# Fitting a minibinder to a PTS EIIB domain

A methionine on a helix of the target, a PTS EIIB type-2 domain-containing protein, offered a flexible, greasy surface for a binder to cover. Near it lay other hydrophobic side chains and a loop whose backbone was available for hydrogen bonding.

Target sequence: MKKVNILFVCGAGLGSSFACQMAAEDVLSKLGINAKLDHSDISSAVSVKPDIIITAQNFKSQFEKFSVDPKQTTIVYLRNIVSKLEIEEKITPVLREKGVLA

Starting minibinder, 88 residues: SRIERELRVIIERLARFLDSLDDDRRQIINVIIFMMETFIERGANERQVRFNINYMREDARFVSEELREIIREGRRIARRLLREVENQ

The predicted pose of the binder on its target:
């Protein structure tokens, strides 16, 4: 069984990433997805090489400075980092692309 | 419960500011609301309540005086919730 690796990079401090991860856990449970979840700061995120990075829209310019391999990692930008509706809408097609959701 | 009703009042007061805030402040308020909603819907554990109290203390410095007053009230309610959870 393939486990998708998801990295949360959603705020200046670790607090916002923790809240975002909590909201995402509810969505993943609803979708029946078993994922490996972790969080980090922006500078560490590129070296992790996760399947999915979940981050805030206001961090987009900072992520554009880093070389992320699009064949390895898909970046999801959230306008509201704790919106379960937005997380579900944006992550569902990515999970299908990664082959963990039918 | 009485704490749940008080938290809903805080949520409603905070939510009225969301459309007027810039993105950085809005994300702060969204997190506070989300944590309070989680306590109401799923119950609370000590770690989560301590996180929300600390988050409200640390990040309230970046919002308006009006919002800070509402957040202080929310923090007082969260401290009462923490006491309940600790006594379980």
């Amino acid at each position: 069984m393939k486990k998708v690796n998801i990295l949360f990079v959603c705020g200046a401090g670790l607090g916002s990433s923790f809240a975002c991860q909590m909201a995402a856990e509810d969505v993943l449970s609803k979708l029946g997805i078993n994922a490996k979840l972790d969080h980090s700061d922006i500078s560490s995120a590129v070296s992790v090489k996760p399947d999915i990075i979940i981050t805030a829209q206001n961090f987009k310019s900072q992520f554009e400075k880093f070389s992320v391999d699009p064949k390895q990692t898909t970046i999801v930008y959230l306008r509201n980092i704790v919106s379960k509706l937005e997380i579900e809408e944006k992550i569902t097609p990515v999970l299908r692309e990664k082959g963990v959701l039918a | 419960s009485r704490i749940e009703r008080e938290l809903r009042v805080i949520i409603e007061r905070l939510a009225r500011f969301l459309d007027s805030l810039d993105d950085d402040r809005r994300q702060i308020i969204n997190v506070i609301i989300f944590m309070m909603e989680t306590f109401i819907e799923r119950g609370a554990n000590e770690r989560q309540v301590r996180f929300n109290i600390n988050y409200m203390r640390e990040d309230a410095r970046f919002v308006s005086e009006e919002l800070r007053e509402i957040i202080r009230e929310g923090r007082r309610i969260a401290r009462r919730l923490l006491r309940e959870v600790e006594n379980q």

All structures and effects on binding here are a prediction model's presumably reasonable guesses, not measurements.

That methionine, Met22, met the binder's second and third helices. Each step modified the current lead, initially the starting design, and its substitutions were carried forward only if the variant ranked better.

## Step 1: Gln27→His/Met35→Asn/Arg47→Gln

The binder's Gln27 hydrogen-bonded to the target backbone at Arg79 and Ile81, while Met35 rested on target Met22 and Arg47 on target Phe18. The variant ranked far worse and had no reliable pose. Disturbing polar and hydrophobic contacts together may have been too costly.

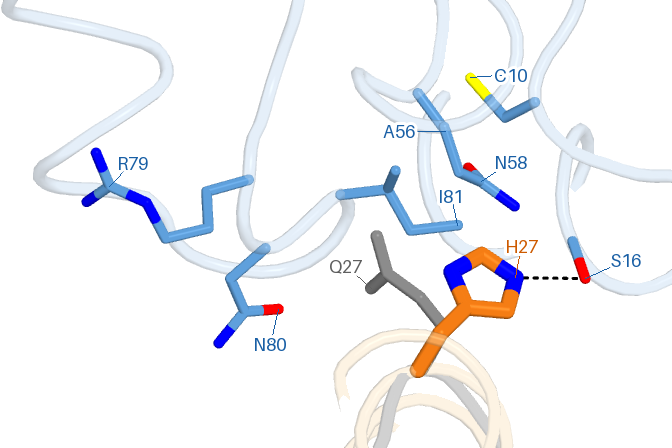
Gln27→His is shown near target Asn58, Arg79 and Ile81, with the old side chain gray, the new one orange and target residues blue. Each close-up shows one of several predicted models, with close polar atoms joined by dashes; the description keeps to bonds found in a majority of the models.

## Step 2: Gln27→Tyr/Gln48→Leu/Phe51→Leu

Gln27 held the target's loop backbone, Gln48 touched its Met22, and Phe51 covered its Gly15 and Phe18. These substitutions were predicted to be strongly deleterious, leaving the binder's placement uncertain. Tyrosine may have crowded the loop, and leucine lacked phenylalanine's flat face.

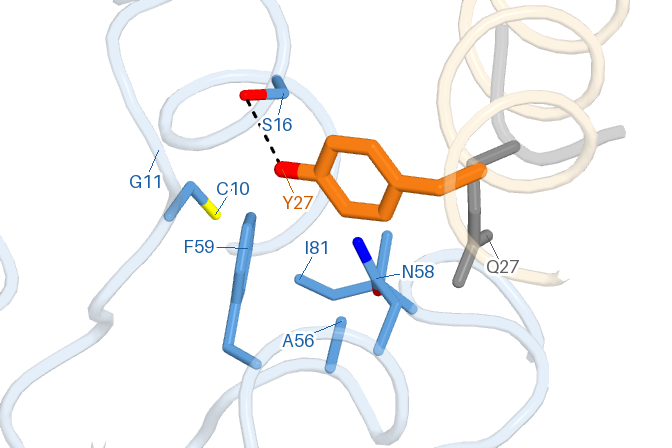
Gln27→Tyr is shown with target Ser16, Asn58 and Ile81.

## Step 3: Val31→Met/Arg42→Gln/Arg47→Met

Val31 sat against target Ala19 and Ile81, Arg42 formed a salt bridge with target Asp26, and Arg47 lay on target Phe18. The design ranked far worse, with no trustworthy complex. Extra bulk at 31 and the missing charge at 42 were both plausible causes.

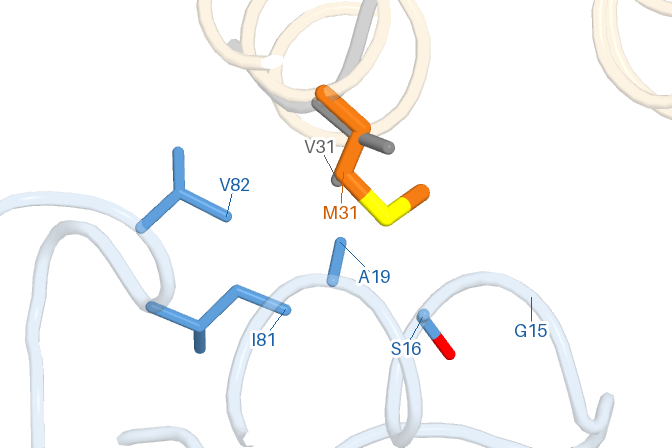
Val31→Met is shown with target Ala19, Ile81 and Val82.

## Step 4: Gln27→Met/Asn30→Asp/Met35→Val

Gln27 bonded to the target's loop backbone, Asn30 touched its Asn80, and Met35 its Met22. The combination was predicted to be deleterious. Met27 lay against target Ser16 and Ile81 without hydrogen bonds, Asp30 stayed on Asn80, and the shorter Val35 made no lasting contact. The losses at 27 and 35 probably mattered.

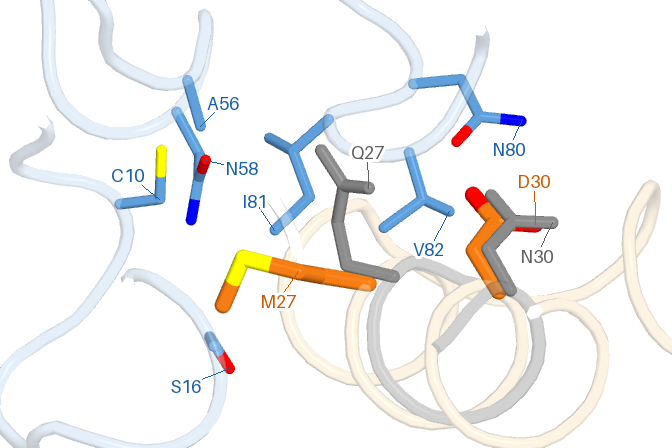
Gln27→Met/Asn30→Asp is shown with target Ser16, Asn80 and Ile81.

## Step 5: Gln27→Leu/Val31→Gln/Phe51→Tyr

Gln27 and Val31 both met target Ile81, while Phe51 lay over target Gly15 and Phe18. This set ranked far worse than the current lead and could not be placed reliably. It may have mismatched the surface, putting a nonpolar group beside backbone hydrogen-bond partners and an amide beside hydrophobic ones.

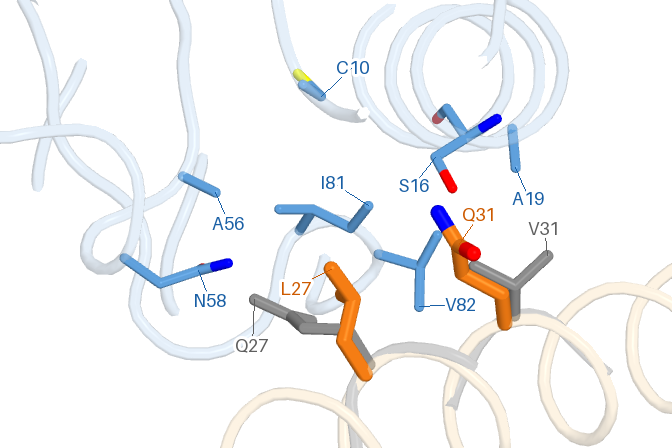
Gln27→Leu/Val31→Gln is overlaid on the earlier design's pose, near target Ala19 and Ile81.

## Step 6: Asn30→Ser/Val31→Gln/Phe51→Trp

Asn30 touched the target's Asn80, Val31 its Ala19 and Ile81, and Phe51 its Gly15 and Phe18. The result ranked worse. Ser30 only grazed the loop, Gln31 kept valine's partners, and Trp51 added contact with Ala19 and a hydrogen bond to the Gly15 backbone. Binder Tyr55 lost its bond to target Ser16, perhaps because the larger ring shifted the helix.

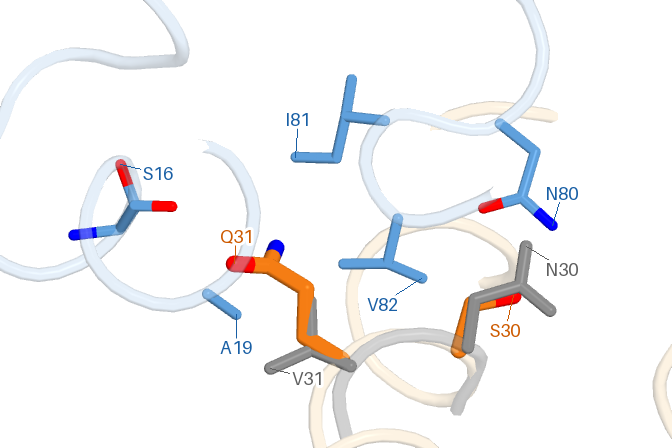
Asn30→Ser/Val31→Gln is shown with target Ala19, Asn80 and Ile81.

## Step 7: Phe34→Leu/Glu41→Asn/Gln48→Val

Phe34 spanned target Met22, Ala23 and Val82, Gln48 also touched Met22, and Glu41 had no stable partner. The predicted effect was strongly deleterious, and no dependable pose emerged. Leucine may have been too small to replace the ring, although its effect was not isolated.

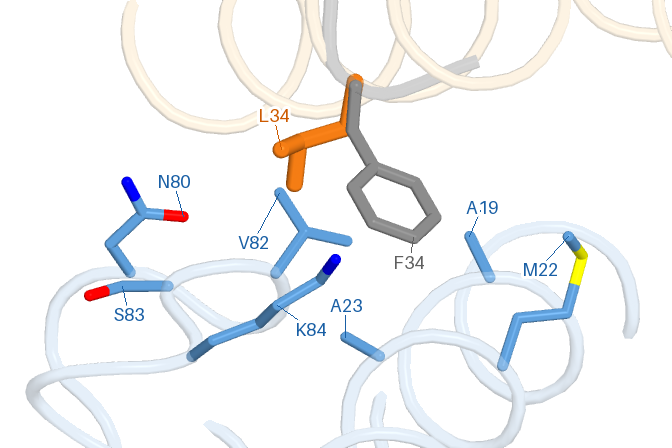
Phe34→Leu is overlaid on the earlier design's pose, near target Met22, Ala23 and Val82.

## Step 8: Val31→Leu/Gln48→Phe/Phe51→His

Val31 contacted the target's Ala19 and Ile81, Gln48 its Met22, and Phe51 its Gly15 and Phe18. The variant ranked far worse, with its docking unresolved. Leucine may have fitted poorly in valine's space, and histidine offered a smaller, more polar ring.

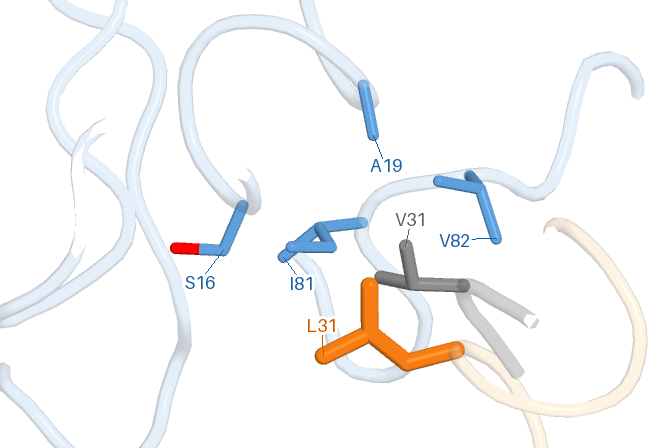
Val31→Leu is shown with target Ser16, Ala19 and Ile81.

## Step 9: Asn30→Arg/Gln48→Phe/Tyr55→Gln

Asn30 lay against target Asn80 and Gln48 against target Met22, while Tyr55 hydrogen-bonded to target Ser16. Together the substitutions were predicted to be deleterious. Arg30 bonded to the backbone of target Arg79 but brought like charges close. Phe48 stayed on Met22, Gln55 merely brushed target Gly15, and binder Gln27 lost its bond to Ile81. Repulsion and lost contacts probably outweighed the gains.

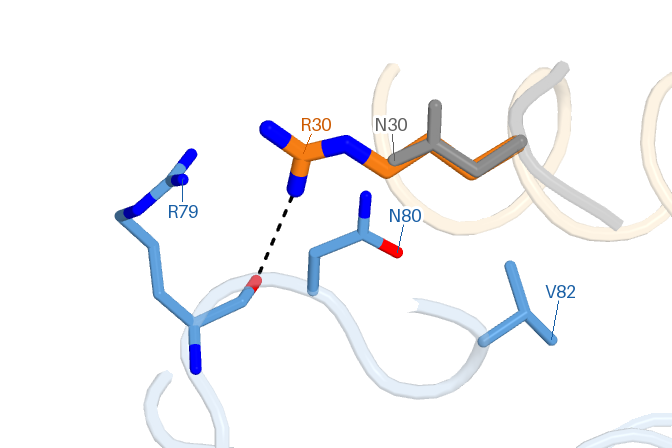
Asn30→Arg is shown with target Arg79, Asn80 and Val82.

## Step 10: Asn30→Trp

Asn30 rested on target Asn80. Replacing it was predicted to be neutral, so the current lead stayed. Trp30 reached target Arg79 as well as Asn80, suggesting that this position had room for bulk but gained little from it.

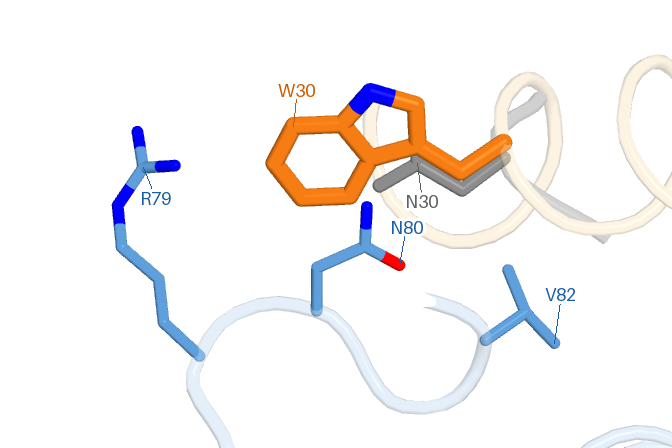
Asn30→Trp is shown with target Arg79, Asn80 and Val82.

## Step 11: Asn45→Thr/Gln48→Lys/Glu58→Asp

Gln48 touched target Met22, whereas the binder's Asn45, in a loop, and Glu58, on the third helix, had no regular target partners. This variant ranked better and became the current lead. None of the new side chains held a steady contact, though binder Phe51 now reached Met22. The contacts did not clearly explain the gain.

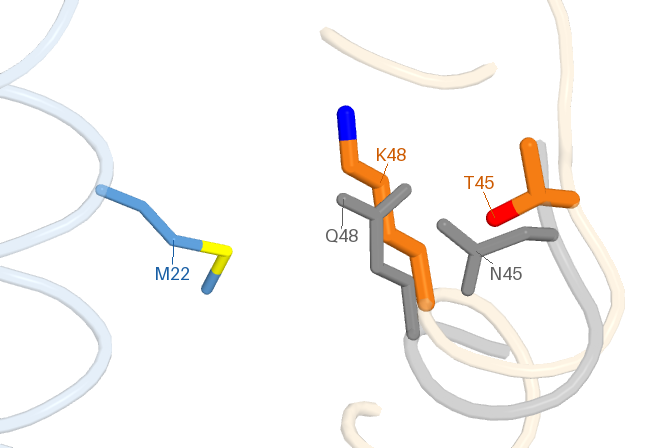
Asn45→Thr/Gln48→Lys is shown with target Met22.

## Step 12: Asn30→His/Phe34→Tyr/Phe51→Asp

Asn30 met the target's Asn80, Phe34 its Met22, Ala23 and Val82, and Phe51 its Gly15, Phe18, Ala19 and Met22. The change was predicted to be strongly deleterious. His30 kept Asn80, and Tyr34 bonded to the Ala23 backbone but left Met22, as did binder Met35. Asp51 held none of the old ring's contacts. Lost hydrophobic packing was the likely cost.

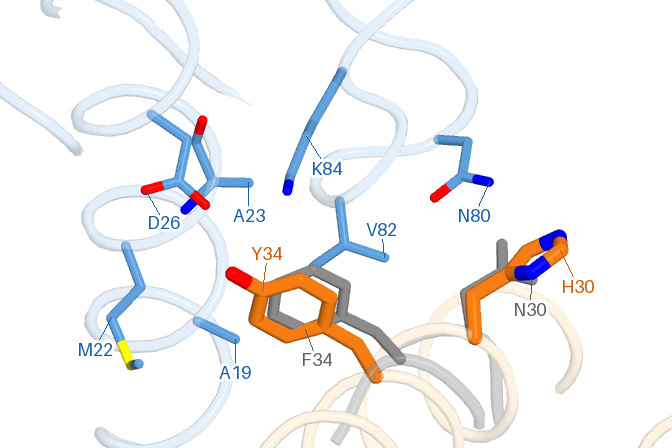
Asn30→His/Phe34→Tyr is shown with target Met22, Ala23, Asn80 and Val82.

## Step 13: Phe34→Trp

Phe34 lay among target Met22, Ala23 and Val82. With tryptophan there, the design ranked worse. Trp34 kept those partners and added Ala19, but binder Met35 lost Met22. The larger ring apparently gained contact at its neighbour's expense.

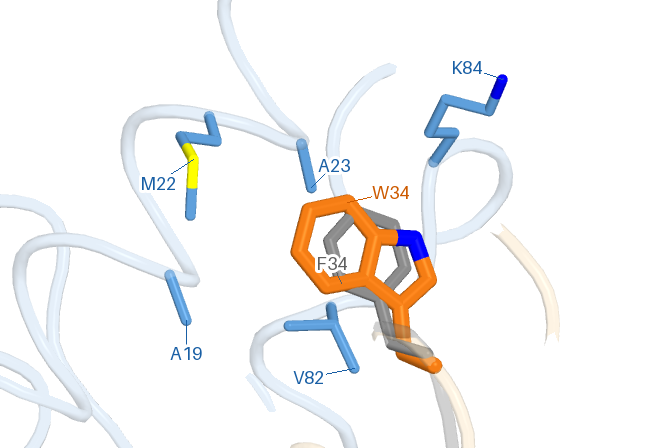
Phe34→Trp is shown with target Ala19, Met22, Ala23 and Val82.

## Step 14: Gln27→Asn

In the current lead, Gln27 hydrogen-bonded to target Asn58 and the backbone of Arg79 and Ile81. Shortening it was predicted to be beneficial, and the substitution was kept. Asn27 retained only the backbone bond and packing with Ile81. A less flexible amide may have been cheaper to hold in place, though the contacts alone did not explain the improvement.

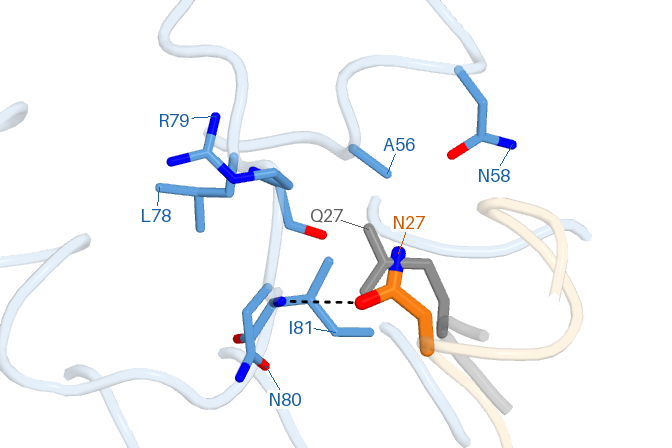
Gln27→Asn is shown with target Asn58, Arg79 and Ile81.

## Step 15: Asn30→Leu

Asn30 still leaned on target Asn80. The leucine variant ranked worse. Leu30 kept that contact, but binder Phe51 lost target Ala19 and Met22 while Arg47 gained target Phe18. Since tryptophan had been tolerated, a shift in the binder's seating seemed likelier than a strict need for an amide.

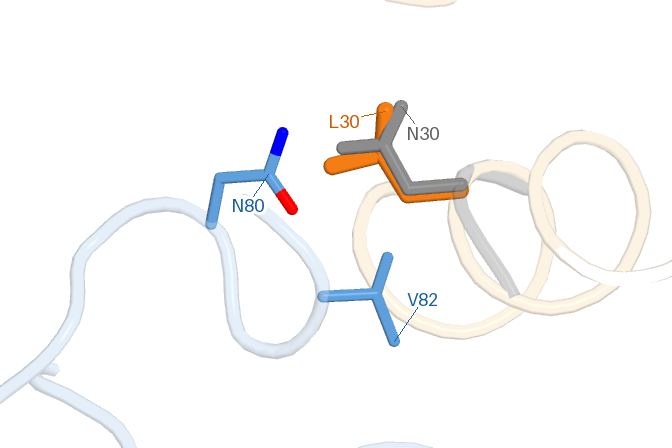
Asn30→Leu is shown with target Asn80 and Val82.

## Step 16: Asn52→Leu/Tyr55→Phe/Asp59→Gly

On the third helix, Tyr55 touched target Gly15 and bonded to Ser16, Asp59 skimmed Gly15, and Asn52 had no lasting partner. The set ranked better and was carried forward. Phe55 lay against target Leu14 and Ser16, Gly59 grazed Leu14, and Leu52 made no steady contact. Binder Ile28 also reached Leu14, and Asn27 gained a bond to the Arg79 backbone. A less polar face probably suited Leu14, though no single substitution could be credited.

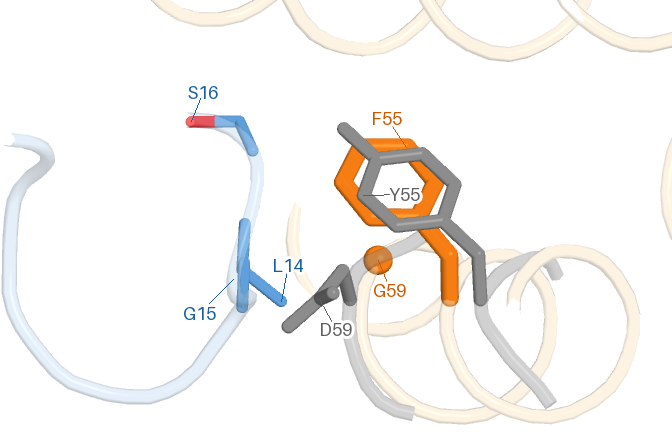
Tyr55→Phe/Asp59→Gly is shown with target Leu14, Gly15 and Ser16.

## Step 17: Glu37→Arg

Glu37, on the second helix, had no consistent target contact. Reversing its charge was predicted to be neutral, and the substitution was not kept. Arg37 also found no partner, which probably explained the indifference.

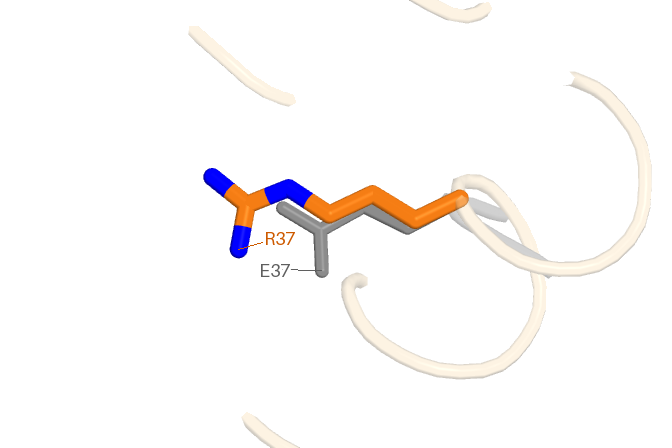
Glu37→Arg is shown with no target residue near enough to draw.

## Step 18: Phe34→Ile/Thr38→Tyr/Asp58→Met

Phe34 covered target Met22, Ala23 and Val82, while binder Thr38 lightly touched Met22 and binder Asp58 brushed target Gly13 and Leu14. The design ranked far worse and lacked a credible pose. Losing the ring at 34 or adding bulk beside it may have spoiled the fit around Met22.

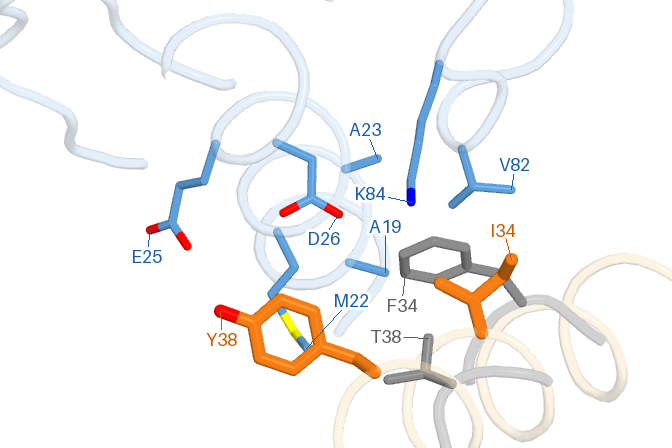
Phe34→Ile/Thr38→Tyr is shown with target Met22, Ala23, Asp26 and Val82.

## Step 19: Asp24→Phe/Phe62→Leu/Glu69→Arg

Asp24 hydrogen-bonded to target Asn58, Phe62 rested on target Leu14, and Glu69, on the fourth helix, had no stable target contact. These substitutions were predicted to be beneficial and were kept. Phe24 lay against target Ala12 and Asn58, Leu62 retained Leu14, and Arg69 remained without a partner. Binder Asn30 gained a hydrogen bond to Asn80, although binder Arg26 neared the like-charged target Arg79. Broader packing at 24 may have helped, but it was not tested alone.

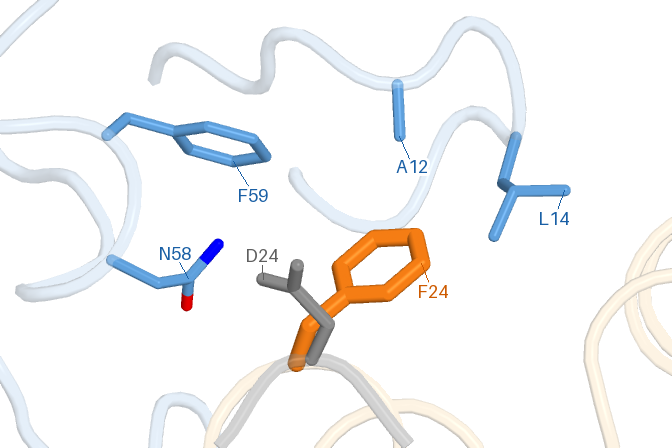
Asp24→Phe is shown with target Ala12, Leu14, Asn58 and Phe59.

## The final design

The design from step 19 was the best overall, ranking far better than the start with a confidently predicted interface. It carried Asp24→Phe/Gln27→Asn/Asn45→Thr/Gln48→Lys/Asn52→Leu/Tyr55→Phe/Glu58→Asp/Asp59→Gly/Phe62→Leu/Glu69→Arg.

Final sequence: SRIERELRVIIERLARFLDSLDDFRRNIINVIIFMMETFIERGATERKVRFLINFMRDGARLVSEELRRIIREGRRIARRLLREVENQ

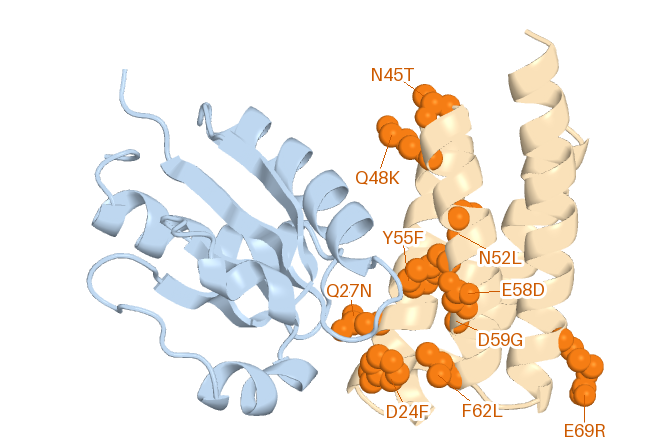
The final complex is shown with the target pale blue, the binder pale orange and side chains that differ from the start as orange spheres.

## What this target wanted from a binder

The predictions favored a closely fitted hydrophobic centre: Val31 against the target's Ala19 and Ile81, Phe34 and Met35 on its Met22, and Phe51 over its Gly15, Phe18 and Ala19. Every variant altering these binder positions ranked worse, although only Phe34→Trp was tested alone.

At the target's Arg79 to Ile81 loop, they favored a short amide at binder position 27 to bond with the backbone. Position 30 accepted asparagine or tryptophan, but did worse with leucine. Around target Ala12 and Leu14, the preferred surface was nonpolar, supplied by Phe24, Ile28, Phe55 and Leu62. Binder Arg42 kept its salt bridge to target Asp26, while Arg47 and Lys48 lay against target Phe18.

The predictions argued against resizing the ring at 34 and, less directly, against enlarging Val31, putting polar groups at 51, or placing aromatic or nonpolar side chains at 27. They also discouraged giving up central hydrophobic packing for an extra hydrogen bond.